User: The target is a bacterial protein-tyrosine-phosphatase.

Target sequence: MTKLCFVCHGNICRSPMAEFVMKDLVKKAGLEDEFVIASSAVSAEELGNHVYLPAKKVLKEHGISVGDKHAELLTRRDYDLYDLLIAMDTSNLRNIDRIIRSDPEGKVHLLMSYAGKSASVADPWYTGDFETAYNDIREGCEGLLRSLTQGRK

Starting minibinder: SRRRRRRRRQMLETIEALKKAKTIREVQALLNKYYIENGGADDEDSEDFVELFKAFQEVLKEVKEREQQ

Co-folded model of the target and the binder:
Amino acid sequence: MTKLCFVCHGNICRSPMAEFVMKDLVKKAGLEDEFVIASSAVSAEELGNHVYLPAKKVLKEHGISVGDKHAELLTRRDYDLYDLLIAMDTSNLRNIDRIIRSDPEGKVHLLMSYAGKSASVADPWYTGDFETAYNDIREGCEGLLRSLTQGRK
Amino acid sequence: SRRRRRRRRQMLETIEALKKAKTIREVQALLNKYYIENGGADDEDSEDFVELFKAFQEVLKEVKEREQQ
């Protein structure tokens, strides 16, 4: 059982997109029962709110539903609960570090590193470009799945 | 119903505010405010949300082009 938590600022755009993209990928790979997949925020400003409508719509265009997902706040206990905490950008990395204080088990990573890139996923809240965020997230999640399933076949 | 009329009034007010928005951030905040206050995910297919989202997309495109100049 591999437990994943995707993290962004508000948990209404990027990290819910990653959560549900990854859920779709593992389901299509026949691995749904081998993963626990969630997402959380480093800020409380959107806590309890639904996935932002443009993010939900871009996912729907690719056949992905978010159900009743509401923004949740990352806690220090989440470090113990999950095997990986996966950030969307370097600001998320810094805020995760502030919340959990240390990463002795090496659980915290940038999503696009799994696609072999040092780039961040740009925040569509500020860019207005949800399709680019989706494409980056999909690429990162595909790389993540490959990394987690390497040697299984 | 009275709730339905209130929602529509708020939707029209939001569209007017969108037309005056200058930044991507303002446009996003206006849509999200209405979305949160008026049903969220459960009401996304309503006639009011569809109309608002269309206006949002039009204004967002215009503002993005201005900020990228």

Model: All structures and binding outcomes discussed here are computed predictions, not measurements.

User: True or false: mutating the binder's Asp45 to Pro weakens binding.

Model: True, predicted binding is weaker. Asp45 sits in a binder loop and only grazes target Lys60, yet with proline the binder has no reliable placement. So slight a contact hardly explains the loss, though proline's rigid backbone may distort the loop. The starting design remains the parent sequence, on which the next candidate is built.

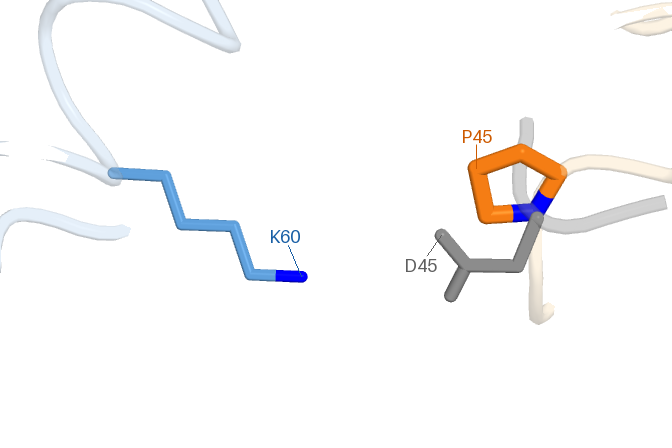
Asp45 to Pro, overlaid on the parent's pose near target Lys60, with the old side chain gray, the new one orange and target residues blue. In every panel, a dashed line is a polar contact in that particular model; the text counts only contacts that most of the models share.

User: If Phe56 to Tyr were made, would binding suffer?

Model: No, it is predicted to improve. Both rings rest against target Pro54 from the binder's third helix, so the contacts do not explain the gain. Tyrosine keeps the aromatic packing and adds a hydroxyl, which might suit a partly exposed site. This candidate becomes the parent sequence.

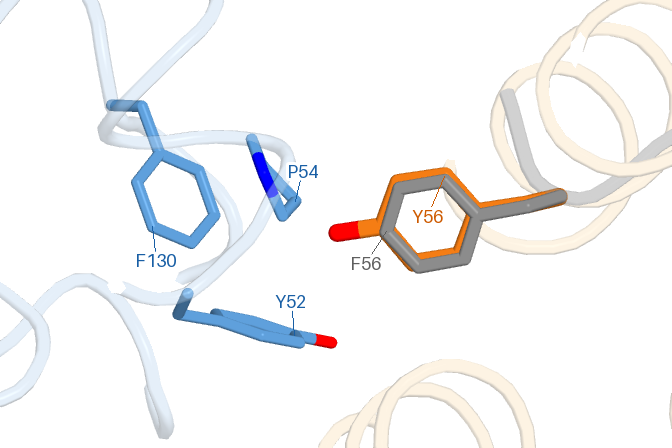
Phe56 to Tyr, with target Tyr52, Pro54 and Phe130.

User: What verdict would you give Gln28 to His?

Model: Very unfavourable; modelled binding drops sharply. From the binder's second helix, Gln28 nestles against target Tyr52, Trp125 and Phe130, hydrogen bonding to Tyr52 and to the backbone of Pro124 and Trp125. Histidine yields no dependable complex. Its ring probably cannot put a donor and an acceptor where the flexible glutamine amide does, and the parent sequence keeps Gln28.

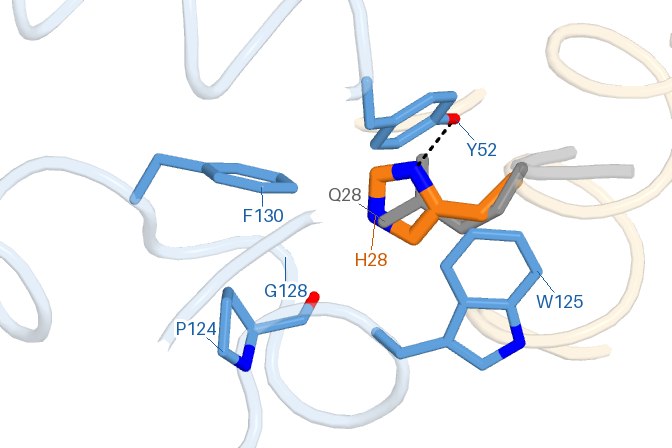
Gln28 to His, with target Tyr52, Pro124, Trp125 and Phe130.

User: Give a verdict on Arg25 to Leu together with Tyr35 to Arg: tighter, looser, or the same?

Model: Much looser, by prediction. In the parent's second helix, Arg25 leans on target Tyr126, while Tyr35 lies against target His50, Tyr52 and Leu53 and hydrogen bonds to the backbone of Val51. The candidate cannot be placed with confidence. Losing that aromatic ring is a plausible cause, but the effects of the two mutations cannot be separated. Neither is kept.

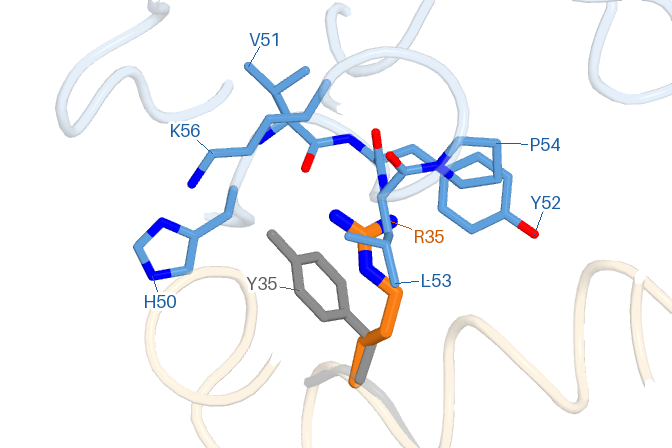
Tyr35 to Arg, overlaid on the parent's pose near target His50, Val51, Tyr52 and Leu53.

User: Suppose Tyr56 to Val were introduced into the binder. What would happen?

Model: Binding would be expected to weaken greatly. The tyrosine covers target Pro54, and with valine the bound arrangement becomes uncertain. Since phenylalanine also makes this contact, the proline seems to favor a broad aromatic face, which a short, branched side chain cannot supply. Tyr56 stays.

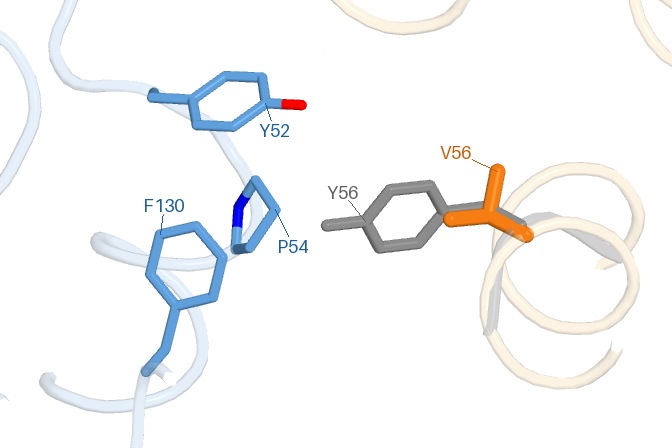
Tyr56 to Val, overlaid on the parent's pose near target Tyr52, Pro54 and Phe130.

User: What's the effect of Asp45 to Gln?

Model: Negative, in the prediction. In the current parent sequence, Asp45 forms a salt bridge from the loop to target Lys60, whereas glutamine only brushes that lysine. The missing negative charge likely accounts for the loss, and Asp45 is retained.

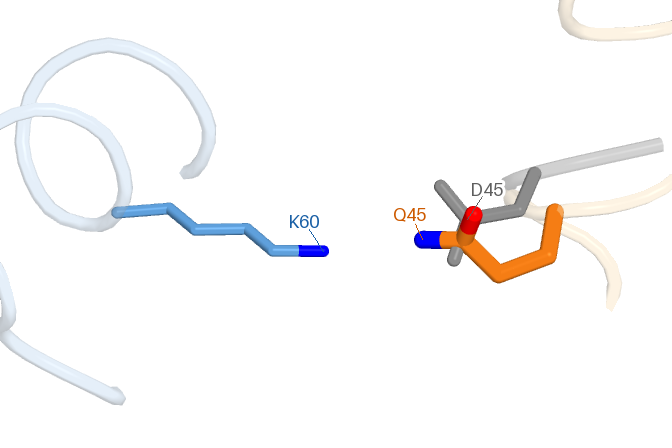
Asp45 to Gln, with target Lys60.

User: True or false: Gln28 to Asp makes this a weaker binder.

Model: True, it is predicted to be far weaker. No trustworthy pose emerges to replace glutamine's network with target Tyr52, Pro124 and Trp125. Aspartate is shorter, has no side-chain hydrogen bond donor and would bring a charge among aromatic rings. As with histidine, a poor match to the pocket's hydrogen bonding is the likely problem. The mutation is dropped.

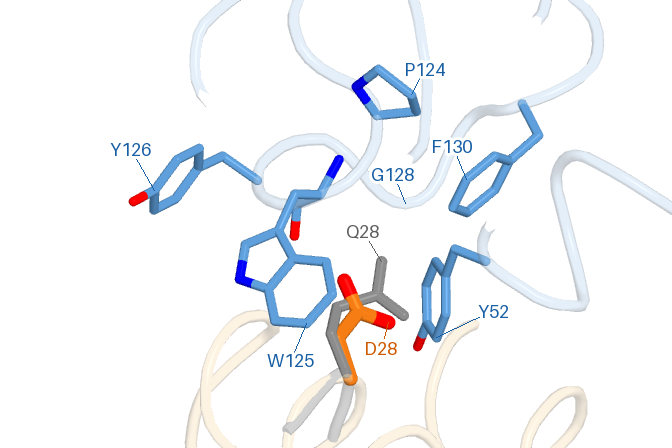
Gln28 to Asp, overlaid on the parent's pose near target Tyr52, Pro124, Trp125 and Phe130.

User: If the binder's Glu44 were changed to Gln, would binding suffer?

Model: Yes, computed binding suffers badly. Glu44 reaches from the loop to touch target Leu53 and form a salt bridge with target Lys56. Glutamine is nearly the same shape but neutral, and it leaves the binder without a settled position, which suggests that the charge matters here. The parent sequence is unchanged.

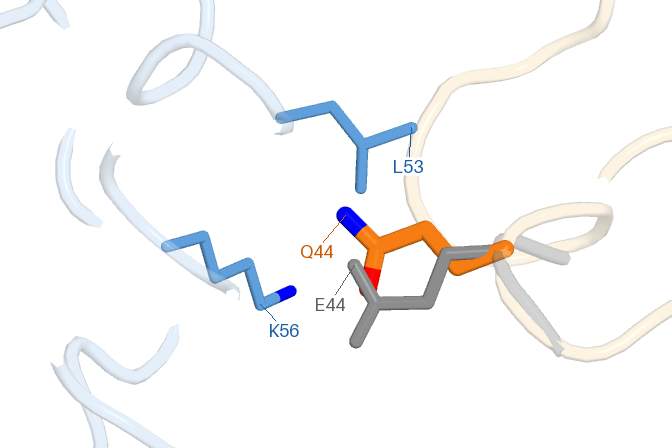
Glu44 to Gln, overlaid on the parent's pose near target Leu53 and Lys56.

User: What verdict would you give Ile36 to Asn?

Model: Highly favourable; predicted binding rises a great deal. Ile36, in the second helix, simply rests against target Asn49. Asparagine keeps that contact and adds a hydrogen bond to the backbone of target His50, so an amide appears to suit this polar loop better than a hydrocarbon does.

Elsewhere, binder Asn32 gains a hydrogen bond to target Glu46, the backbone of binder Ala41 gains one to target Lys56, and binder Glu44 pairs with target Lys60. Binder Tyr35 gives up its bond to target Val51 and its packing against Tyr52. The benefit may come from this wider rearrangement as well. This candidate is the new parent sequence.

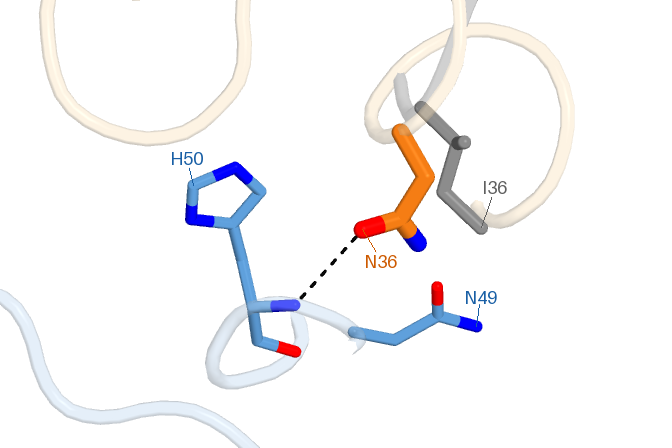
Ile36 to Asn, with target Asn49 and His50.

User: Give a verdict on Gly39 to Tyr: tighter, looser, or the same?

Model: About the same, as modelled. Gly39, in the binder's loop, has no consistent contact with the target. Tyrosine reaches target His50, but binder Tyr35 loses its own hold on that residue, and binder Glu44 loses its salt bridge to target Lys60. The gain and losses seem to cancel, and Gly39 stays.

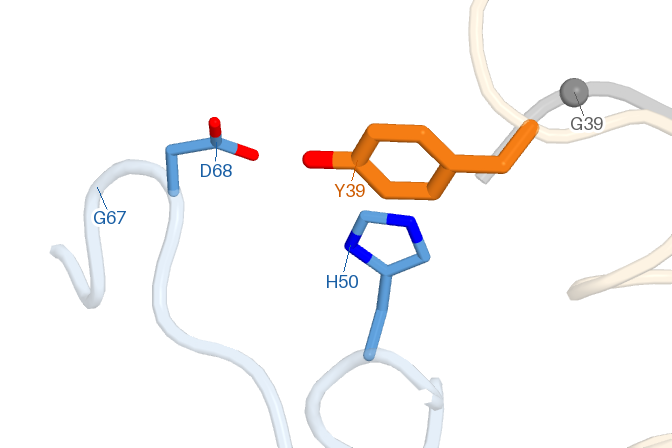
Gly39 to Tyr, with target His50, Gly67 and Asp68.

User: Suppose Arg25 to Val and Glu44 to Asp were introduced together. What would happen?

Model: Binding would be expected to improve. Where Arg25 meets only target Tyr126, valine offers a compact hydrophobic surface to both Trp125 and Tyr126. In the loop, Asp44 preserves the negative charge and the contact with target Leu53, while its salt bridge goes to target Lys56 instead of Lys60. The backbone bond from binder Ala41 to Lys56 disappears. Either mutation or both could supply the gain, and both enter the parent sequence.

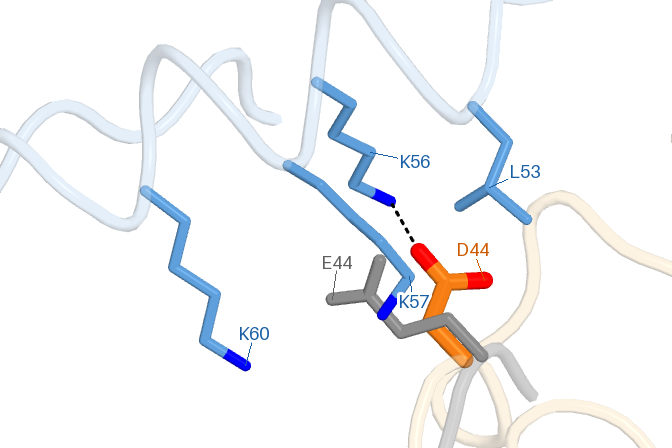
Glu44 to Asp, with target Leu53, Lys56, Lys57 and Lys60.

User: What's the effect of Ile24 to Phe with Ala29 to Tyr?

Model: Negative, according to the prediction. Both lie in the second helix. Phe24 keeps isoleucine's contacts with target Tyr126 and Thr127 and extends to Gly128, while Tyr29, like alanine, hardly reaches target Trp125. However, binder Gln28 loses its hydrogen bond to the Trp125 backbone, and binder Lys64 no longer rests on Gly128. The added bulk may disturb these neighbours, though neither mutation can be blamed alone. Both are set aside.

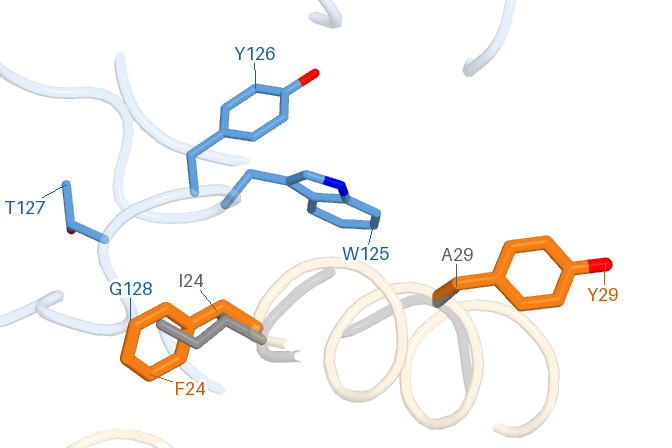
Ile24 to Phe and Ala29 to Tyr, with target Trp125, Tyr126, Thr127 and Gly128.

User: True or false: Gln28 to Arg weakens binding.

Model: True, and the predicted loss is large. Glutamine fits among target Tyr52, Trp125 and Phe130, whereas arginine gives no convincing complex. Arginine can donate hydrogen bonds, but it is longer and charged, which suggests that the pocket needs the size and neutrality of the amide too. Gln28 remains.

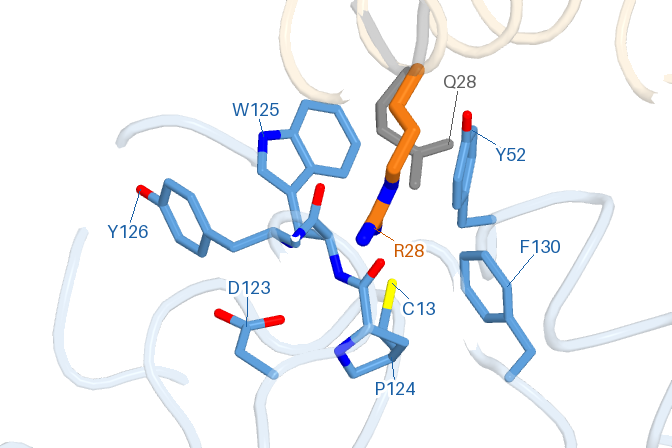
Gln28 to Arg, overlaid on the parent's pose near target Tyr52, Asp123, Pro124, Trp125 and Phe130.

User: If Gly39 to Tyr were made in the current parent sequence, would binding suffer?

Model: No, computed binding holds roughly steady. The loop glycine now skims target His50, and tyrosine packs against it, again at the expense of binder Tyr35. This looks like one contact traded for another, and the mutation is not carried forward.

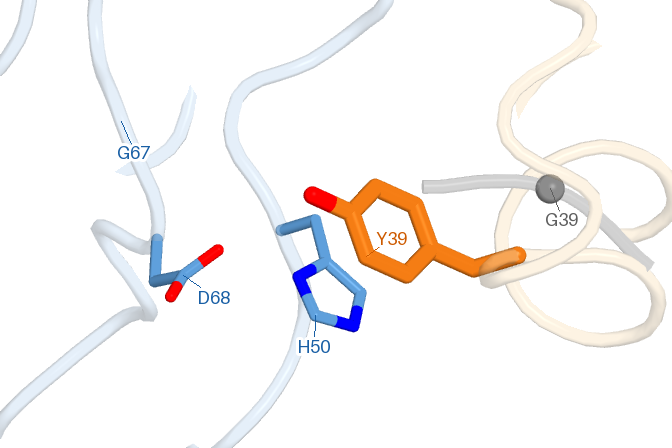
Gly39 to Tyr, beside target His50, Gly67 and Asp68.

User: What verdict would you give Val25 to Gln with Asp45 to Glu?

Model: Neutral; predicted binding is essentially flat. In the second helix, Gln25 keeps valine's contact with target Tyr126 but not with Trp125. In the loop, Glu45 maintains the salt bridge to target Lys60, and the backbone of binder Ala41 regains its bond to target Lys56. The mutations may each be harmless, or they may offset each other. The parent sequence stands.

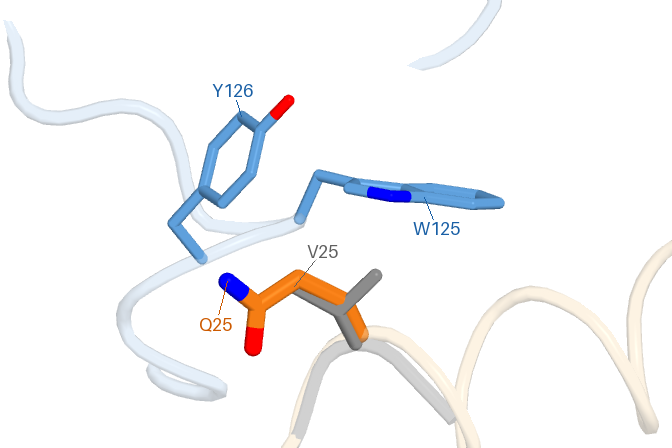
Val25 to Gln, with target Trp125 and Tyr126.

User: Give a verdict on Gln28 to Tyr with Asn32 to Glu: tighter, looser, or the same?

Model: Far looser in the prediction, with no reliable bound structure. In the parent, both second-helix residues lie against target Tyr52 and Trp125, and Asn32 hydrogen bonds to target Glu46. Tyrosine may be too large for glutamine's pocket, and Glu32 could repel Glu46, but their separate effects are unknown. Neither is adopted.

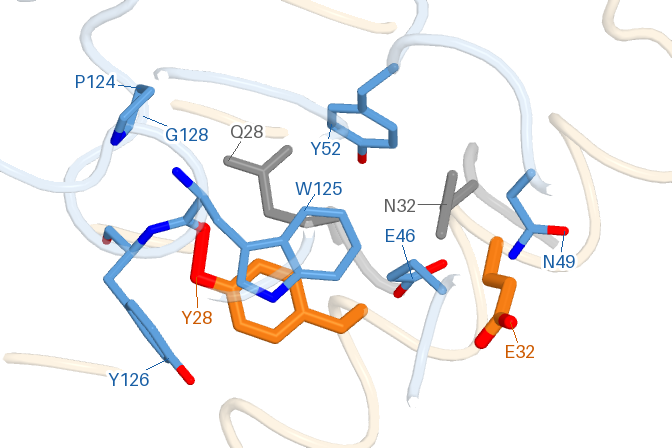
Gln28 to Tyr and Asn32 to Glu, overlaid on the parent's pose near target Glu46, Tyr52, Pro124 and Trp125.

User: Which design is best overall?

Model: It is the candidate carrying Arg25 to Val, Ile36 to Asn, Glu44 to Asp and Phe56 to Tyr. It has a confidently modelled interface and is predicted to bind far better than the starting design.

Final sequence: SRRRRRRRRQMLETIEALKKAKTIVEVQALLNKYYNENGGADDDDSEDFVELFKAYQEVLKEVKEREQQ

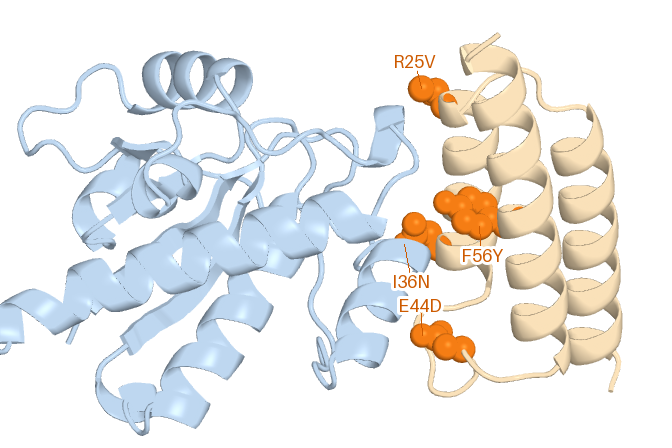
The whole final complex, with the target pale blue, the binder pale orange and the side chains that differ from the start as orange spheres.

User: What does this target want from a binder?

Model: The predictions favor glutamine at binder position 28, set among target Tyr52, Trp125 and Phe130 and bonded to the neighbouring backbone. Along the same helix, they favor asparagine at 36 for the target His50 backbone. The best design also has a neutral amide at 32 facing target Glu46, tyrosine at 35 against target His50 and Leu53, and aliphatic side chains at 24, 25 and 31 on the target's aromatic residues, although 25 appears to allow some variety.

In the binder's loop, the predictions favor acidic residues at 44 and 45, opposite target Lys56 and Lys60, with charge seeming to matter more than length. In the third helix, they favor an aromatic ring at 56, preferably tyrosine, which joins binder Phe53 over target Pro54.

They argue against replacing binder Gln28, removing either of those loop charges or shrinking the side chain at 56. From paired mutations only, they also discourage leucine at 25 with arginine at 35, and large rings at 24 and 29. Extra bulk that merely takes over a neighbour's contact, as at 39, brings no predicted benefit.